Side-chain substitutions in a minibinder against a DUF1311 domain-containing protein

The starting design is a 69-residue, three-helix minibinder set against a mostly helical surface of a DUF1311 domain-containing protein from Gammaproteobacteria.

Target sequence: MRFLLVFNLVLMSFCAQAQEREIPEDCEVLEGWVTVWIDQVRQAREQIINLKMEGQAPDSDLESKYEYVKYESERFSKAFETRCNSQGFQAQN

Starting design: MRLEDFKEEFEERAKNKSPRTAFYLVYYKFDDELFDRVLENPEYKEEYEELEEIYKDMKKALEEKEKKQ

Co-folded model of the target and the binder:
């Protein structure tokens, strides 16, 4: 039972996340994705702040969403800086 | 880090980068720092909301510029 569930979850994740978004080569497309990711980070942060003001913590779904979009935002922004900007971007820690 | 510093940092980066690139580089830096401050001290929520308005205004301006190409 548990082994079958893990196997199925891995397969579904592998199909969905094995196609982890490739970073586009076109700089205009890449900048568009950077915009999308930054907006997603902003939305997640706003939700977390609102919960904090209500004395609450984000649930695991919100935490996972935030970590995912933050990771993608940093990955795409770094690629944009490296490939599409004559000056290197160093805001990525 | 003060929001009034946003304009100066944007102008500095825009000297050798497109305005779009300069904006996103500076916004991400300010958003990351203010988020941490608000989590530690809710008094910063108003400043965070001001940054949110800057983002929305700039995003809209950039999108309108792209449509008029």
């Amino acid at each position: 039972m548990r082994f079958l569930l893990v196997f199925n979850l891995v397969l579904m994740s592998f199909c969905a996340q094995a196609q982890e978004r490739e970073i586009p080569e076109d700089c205009e497309v890449l900048e568009g994705w950077v915009t999308v990711w930054i907006d997603q980070v902003r939305q997640a942060r706003e939700q977390i702040i609102n919960l904090k003001m209500e004395g609450q913590a984000p649930d695991s779904d919100l935490e996972s969403k935030y970590e995912y979009v933050k990771y993608e935002s940093e990955r795409f922004s770094k690629a944009f800086e490296t490939r599409c900007n004559s000056q290197g971007f160093q805001a990525q820690n | 880090m003060r929001l009034e510093d946003f304009k100066e940092e944007f102008e500095e980066r825009a000297k050798n980068k497109s305005p779009r690139t300069a904006f996103y580089l500076v916004y991400y830096k300010f958003d990351d720092e203010l988020f941490d401050r608000v989590l530690e001290n809710p008094e910063y929520k108003e400043e965070y909301e001001e940054l949110e308005e800057i983002y929305k205004d700039m995003k809209k301006a950039l999108e309108e510029k792209e449509k008029k190409q």

Binder helix 2 supplies most of the interface. Near one end, Thr21 rests on target Phe80. In the middle, Tyr24, Tyr27 and Tyr28 surround target Ile38, while Asp31 and Asp32 pair with target Arg45. Further along, Phe35 sits among target Arg45, Ile48, Ile49 and Tyr66. Helix 3 adds contacts with target Asp39, Arg42, Ile49 and Met53.

All structures and effects here come from comparing computationally predicted interfaces, with nothing measured. Each mutant is built on the running best, initially the starting design, and compared with it. Residues belong to the binder unless marked as the target's.

1. Thr21Asp + Leu25Arg + Leu39Trp is predicted to be strongly deleterious. The mutant cannot be placed reliably on the target, so there are no new contacts to read. Previously, Thr21 lay against target Phe80 and Leu39 against target Lys52, while Leu25 had no consistent partner. A carboxylate beside an aromatic ring may be costly, but any of the three could be responsible.

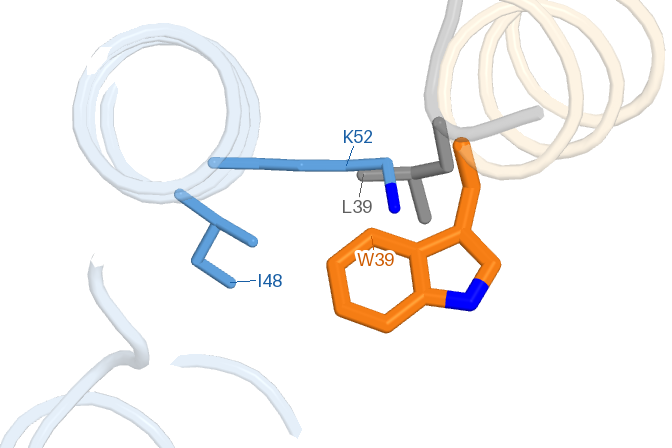
Leu39Trp near target Ile48 and Lys52, with the old side chain in gray, the new one in orange and target residues in blue. These views use one predicted model apiece and draw its polar contacts as dashes; only those that persist from model to model count as bonds in the text.

2. With Tyr55Phe, predicted binding is essentially unchanged, and the starting design stays. The helix 3 ring loses contact with target Asp39 but still leans on target Arg42, suggesting that the hydroxyl is dispensable.

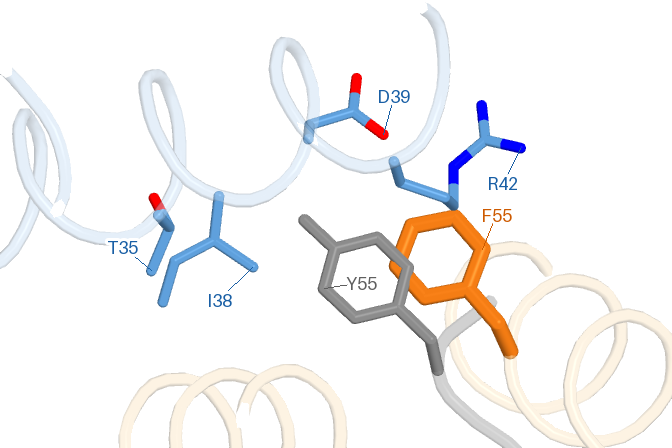
Tyr55Phe with target Thr35, Ile38, Asp39 and Arg42.

3. Asp31Asn + Asp32His + Pro42Leu is predicted to be neutral and is not kept. Both salt bridges to target Arg45 become hydrogen bonds, and position 42 moves from target Met53 to target Lys52. The arginine seems to accept uncharged polar partners, although opposing effects could be cancelling.

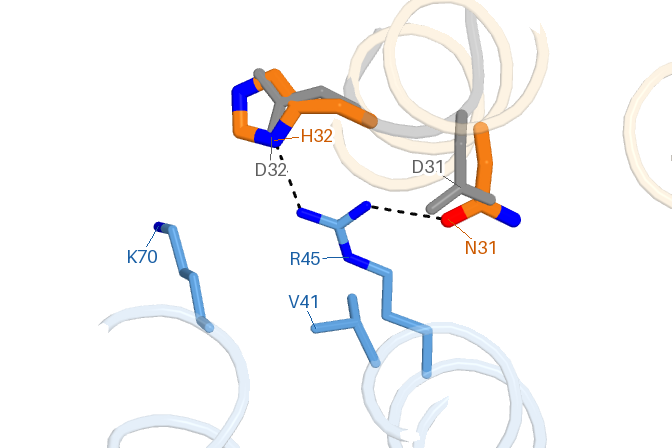
Asp31Asn and Asp32His with target Val41, Arg45 and Lys70.

4. Asp32Glu + Val38Arg + Glu66Lys reduces predicted binding. The longer Glu32 forms its salt bridge with target Lys70 instead of target Arg45. Arg38 keeps the contact with target Ile49 and pairs with target Glu46, while position 66 remains outside the interface. The binder also shifts, with Lys45 leaving target Met53 and Tyr48 leaving target Ile49, which may outweigh the new contacts.

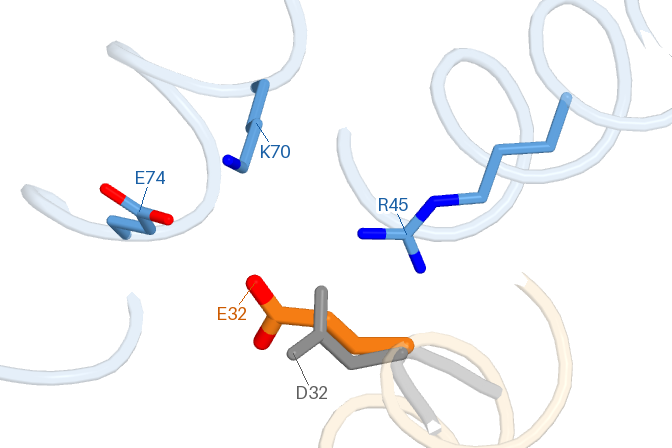
Asp32Glu with target Arg45, Lys70 and Glu74.

5. Lys17Met is predicted to be beneficial and becomes the running best. This residue, in the loop before helix 2, trades a contact with target Asn85 for one with target Phe80. Methionine is flexible and nonpolar, so better coverage of that aromatic ring is a plausible reason for the gain.

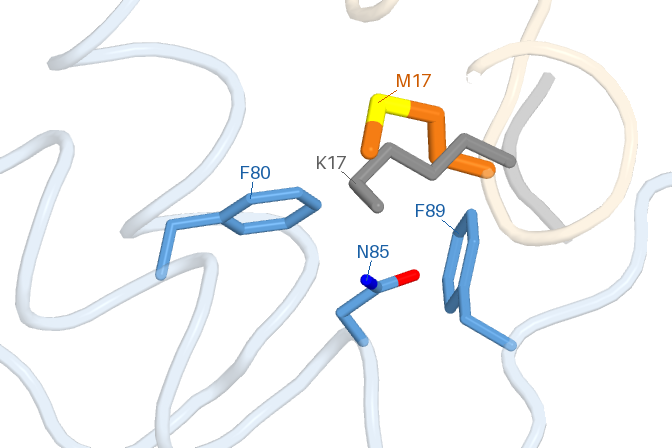
Lys17Met with target Phe80, Asn85 and Phe89, the old binder overlaid on the new pose.

6. For Thr21Ser + Tyr28Ile + Phe35Asn, predicted binding is greatly reduced, and no dependable binding arrangement emerges. All three shrink helix 2 side chains that were touching the target: Thr21 at target Glu31 and Phe80, Tyr28 at target Ile38, Val41 and Glu74, and Phe35 around target Ile48 and Ile49. Probably too much packing disappears at once.

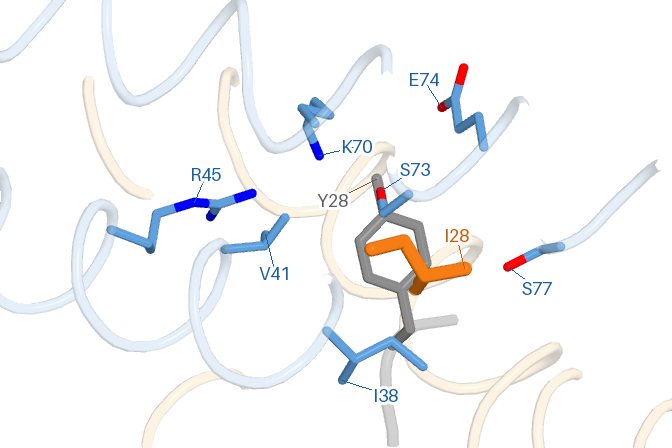
Tyr28Ile with nearby target residues, including Ile38, Val41, Lys70 and Glu74.

7. Asn16Lys + Asp31Ser + Tyr55Phe improves predicted binding, and all three are carried forward. Position 16, in helix 1, only grazes the area of target Asn85 before and after. Ser31 replaces the salt bridge to target Arg45 with a hydrogen bond. Phe55 stays on target Arg42 but gives up a hydrogen bond to target Asp39, which now bonds with Tyr24, and Tyr28 gains one to target Lys70. These indirect gains may matter, but no single substitution can take the credit.

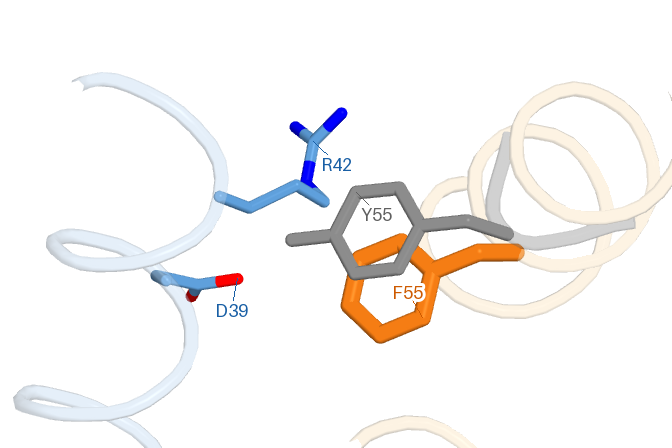
Tyr55Phe with target Asp39 and Arg42.

8. Tyr28Ser + Ser31Gly + Lys56Glu is predicted to be highly deleterious. Tyr28 had covered target Ile38 and Val41 and hydrogen bonded to target Lys70 and Glu74, whereas serine retains only the isoleucine contact. Gly31 loses the hydrogen bond to target Arg45 and may loosen the helix. A new salt bridge from Glu56 to target Arg42 apparently cannot compensate.

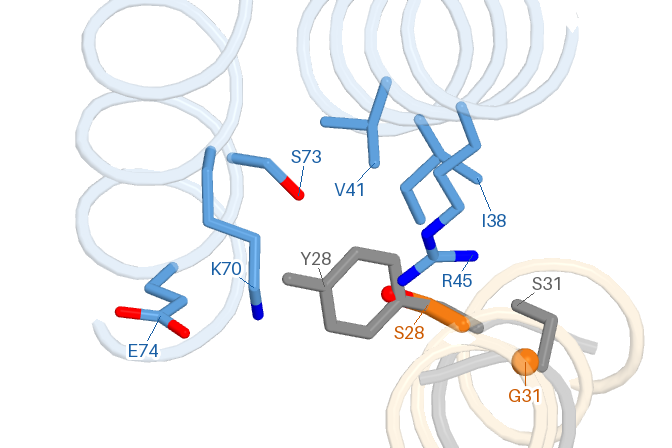
Tyr28Ser and Ser31Gly with target Ile38, Val41, Arg45, Lys70 and Glu74.

9. With Tyr27Arg, predicted binding is sharply reduced. The tyrosine lay across target Ile38 and Arg42, while the arginine leaves the former and puts its positive charge beside the latter. The salt bridge from Glu52 to target Arg42 disappears too, as do Tyr24's contacts with target Asp39. Repulsion and lost packing likely both contribute.

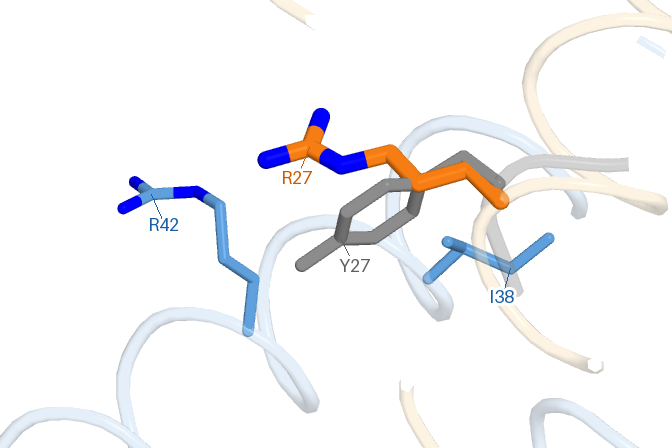
Tyr27Arg with target Ile38 and Arg42.

10. Arg20Asn + Tyr24Leu + Leu25Ile is predicted to be deleterious. Position 20 remains marginal to the interface, and position 25 still meets target Glu81. The clearest loss is at Leu24, which keeps target Thr35 and Ile38 but neither touches nor hydrogen bonds to target Asp39. That suggests a role for tyrosine's reach and hydroxyl, though this mutant does not isolate it.

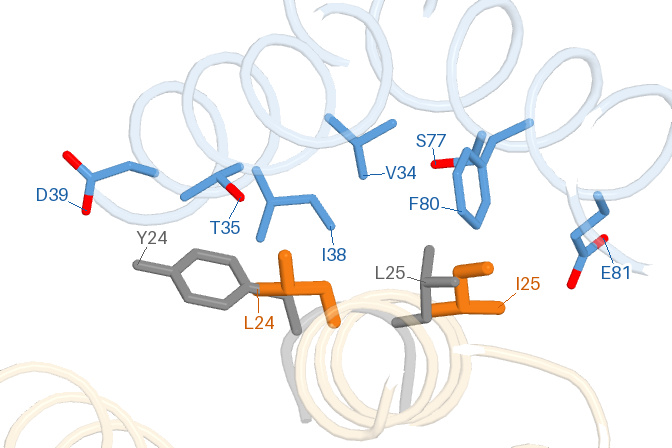
Tyr24Leu and Leu25Ile with target residues including Thr35, Ile38, Asp39 and Glu81.

11. Met17Thr + Thr21Ile + Ser31Phe reduces predicted binding. The smaller Thr17 still reaches target Phe80, and Ile21 exchanges a hydrogen bond to target Glu31 for contact with target Val34. Phe31 merely brushes target Arg45, where serine made a hydrogen bond, and Glu52 loses its salt bridge to target Arg42. The polar losses may exceed the added packing.

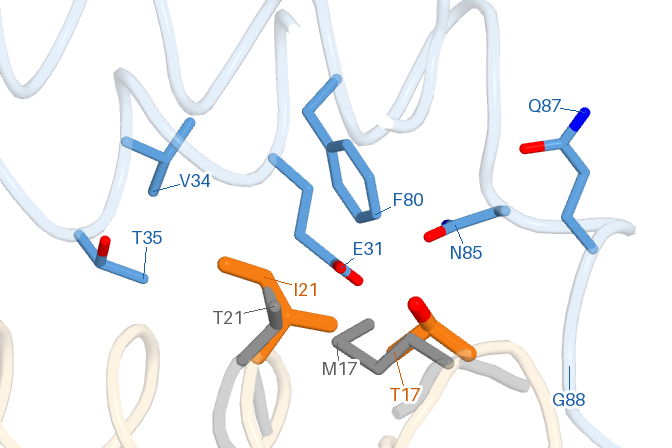
Met17Thr and Thr21Ile with target residues including Glu31, Val34, Phe80 and Asn85.

12. Thr21Tyr + Tyr24Lys + Tyr28Phe is predicted to be strongly deleterious. Tyr21 extends to target Cys84 and Gly88, but Met17 comes off target Phe80, perhaps crowded out. Lys24 turns from target Asp39 to a salt bridge with target Glu31. Phe28 keeps target Ile38 yet, lacking a hydroxyl, loses the hydrogen bonds to target Lys70 and Glu74. The new contacts appear to be poor replacements for the old.

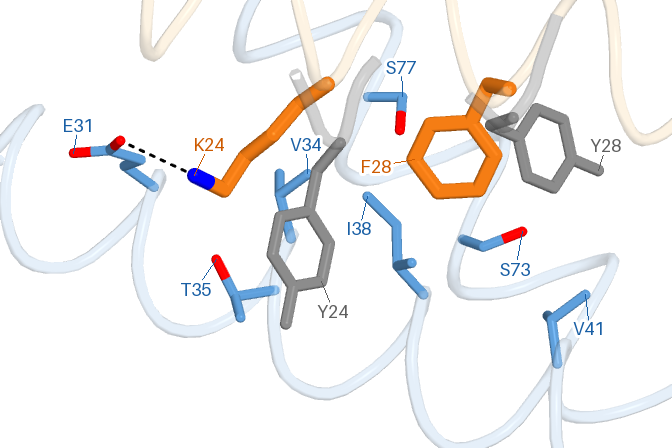
Tyr24Lys and Tyr28Phe with target residues including Glu31, Ile38, Ser73 and Ser77.

13. With Thr21Met + Lys45Leu + Glu63Asp, predicted binding is improved, giving a new running best. Met21 drops the hydrogen bond to target Glu31 but nestles against target Glu31, Val34 and Phe80. In helix 3, Leu45 keeps target Met53 and adds target Ile49, while position 63 has no consistent partner either way. Extra nonpolar contact at both ends of the interface is the likely explanation. Ile21 reached the same residues in mutant 11, so touching target Val34 does not guarantee a gain.

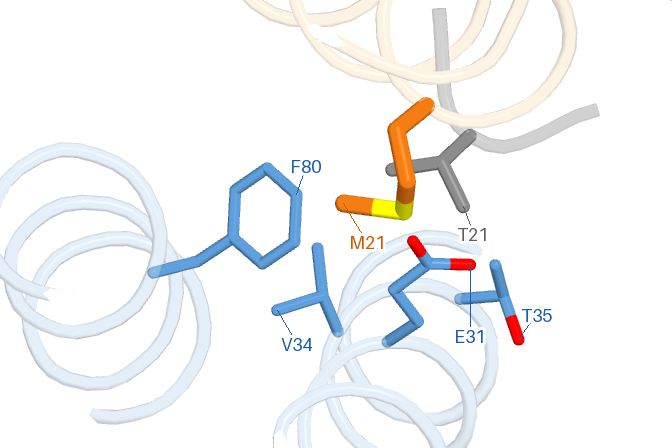
Thr21Met with target Glu31, Val34, Thr35 and Phe80.

14. Tyr28Ser + Ser31Gly + Arg37Lys is predicted to be deleterious. Ser28 again holds only target Ile38, Gly31 scarcely meets target Arg45, and position 37 stays outside the interface. Mutant 8 shares the first two substitutions, which points to that pair as the cause without separating them.

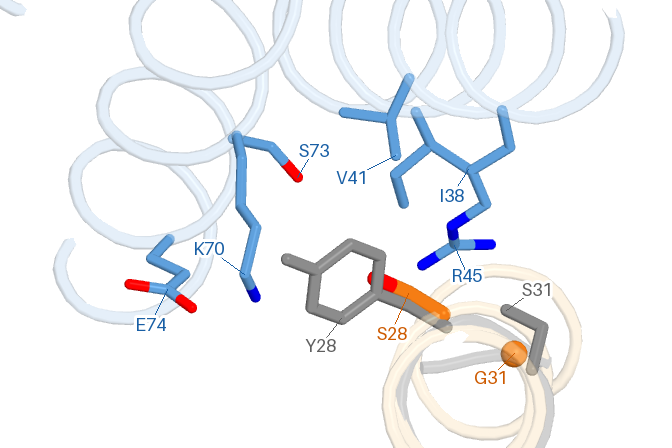
Tyr28Ser and Ser31Gly with target Ile38, Val41, Arg45, Lys70, Ser73 and Glu74.

15. Arg13Tyr + Met21Arg + Glu52Trp greatly reduces predicted binding. In helix 1, Tyr13 loses the arginine's salt bridge to target Glu81. Trp52 lies against target Ile38 and Arg42 but cannot pair with the latter's charge. Arg21 only skims target Phe80 and Asn85, the binder shifts, and Met17 also leaves target Phe80. Losing the salt bridges while uncovering a nonpolar patch could account for the drop.

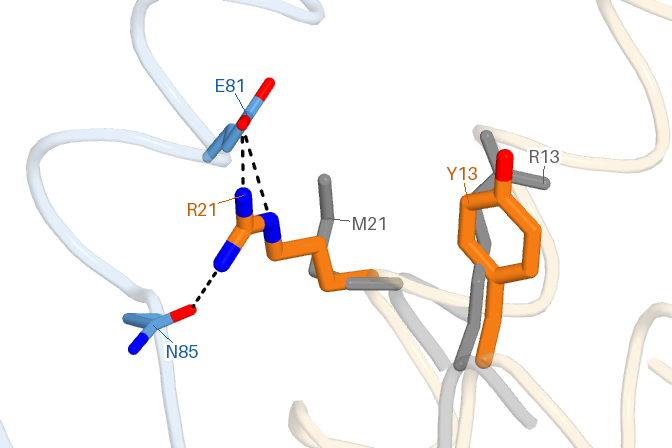
Arg13Tyr and Met21Arg with target Glu81 and Asn85, the old binder overlaid on the new pose.

16. Phe35Asp is predicted to be highly deleterious. Aspartate gains a salt bridge to target Arg45 and a hydrogen bond to target Tyr66, but abandons target Ile48 and Ile49. Tyr28 also loses its contacts with target Glu74. Despite the nearby positive charge, this site appears to need a large hydrophobic side chain.

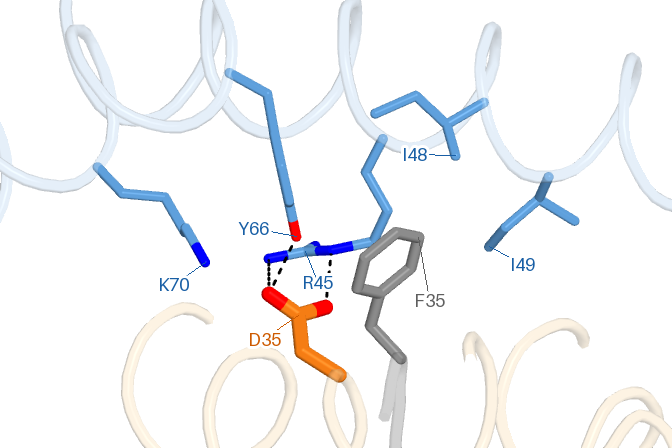
Phe35Asp with target Arg45, Ile48, Ile49, Tyr66 and Lys70.

The best design overall is mutant 13, carrying Asn16Lys + Lys17Met + Thr21Met + Asp31Ser + Lys45Leu + Tyr55Phe + Glu63Asp. Its predicted binding is much improved over the start, and its interface is modelled with confidence.

Final design: MRLEDFKEEFEERAKKMSPRMAFYLVYYKFSDELFDRVLENPEYLEEYEELEEIFKDMKKALDEKEKKQ

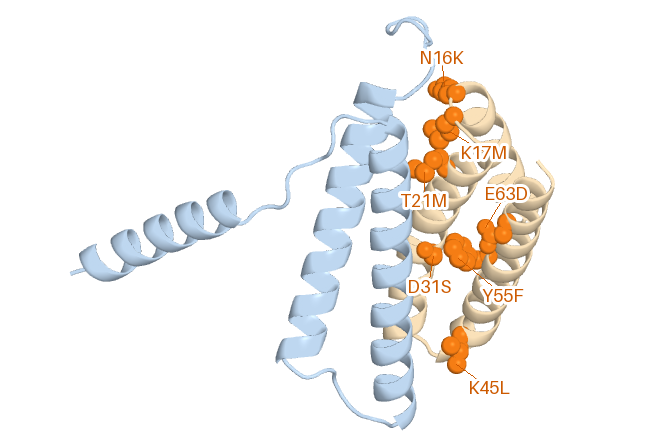
The final complex, with the target in pale blue, the binder in pale orange and side chains that differ from the start as orange spheres.

The predictions favor an aromatic face on helix 2: Tyr24, Tyr27 and Tyr28 around target Ile38, the Tyr28 hydroxyl within reach of target Lys70 and Glu74, and Phe35 against target Ile48 and Ile49. At the ends they favor nonpolar side chains, with Met17 and Met21 on target Phe80 and Leu45 on target Ile49 and Met53. The evidence is cleanest for positions 17, 27 and 35, each changed alone.

Around this core, the favored design gives the target's charges polar partners: Ser31 and Asp32 for target Arg45, Glu52 for target Arg42, and Arg13 for target Glu81. Position 55 accepts tyrosine or phenylalanine. The predictions argue against a positive charge at 27 or a small acidic residue at 35 and, from combined substitutions only, against charge at 21, glycine or a bulky ring at 31, and replacing Tyr24 or Tyr28. Above all, they disfavor giving up aromatic packing in exchange for a new salt bridge.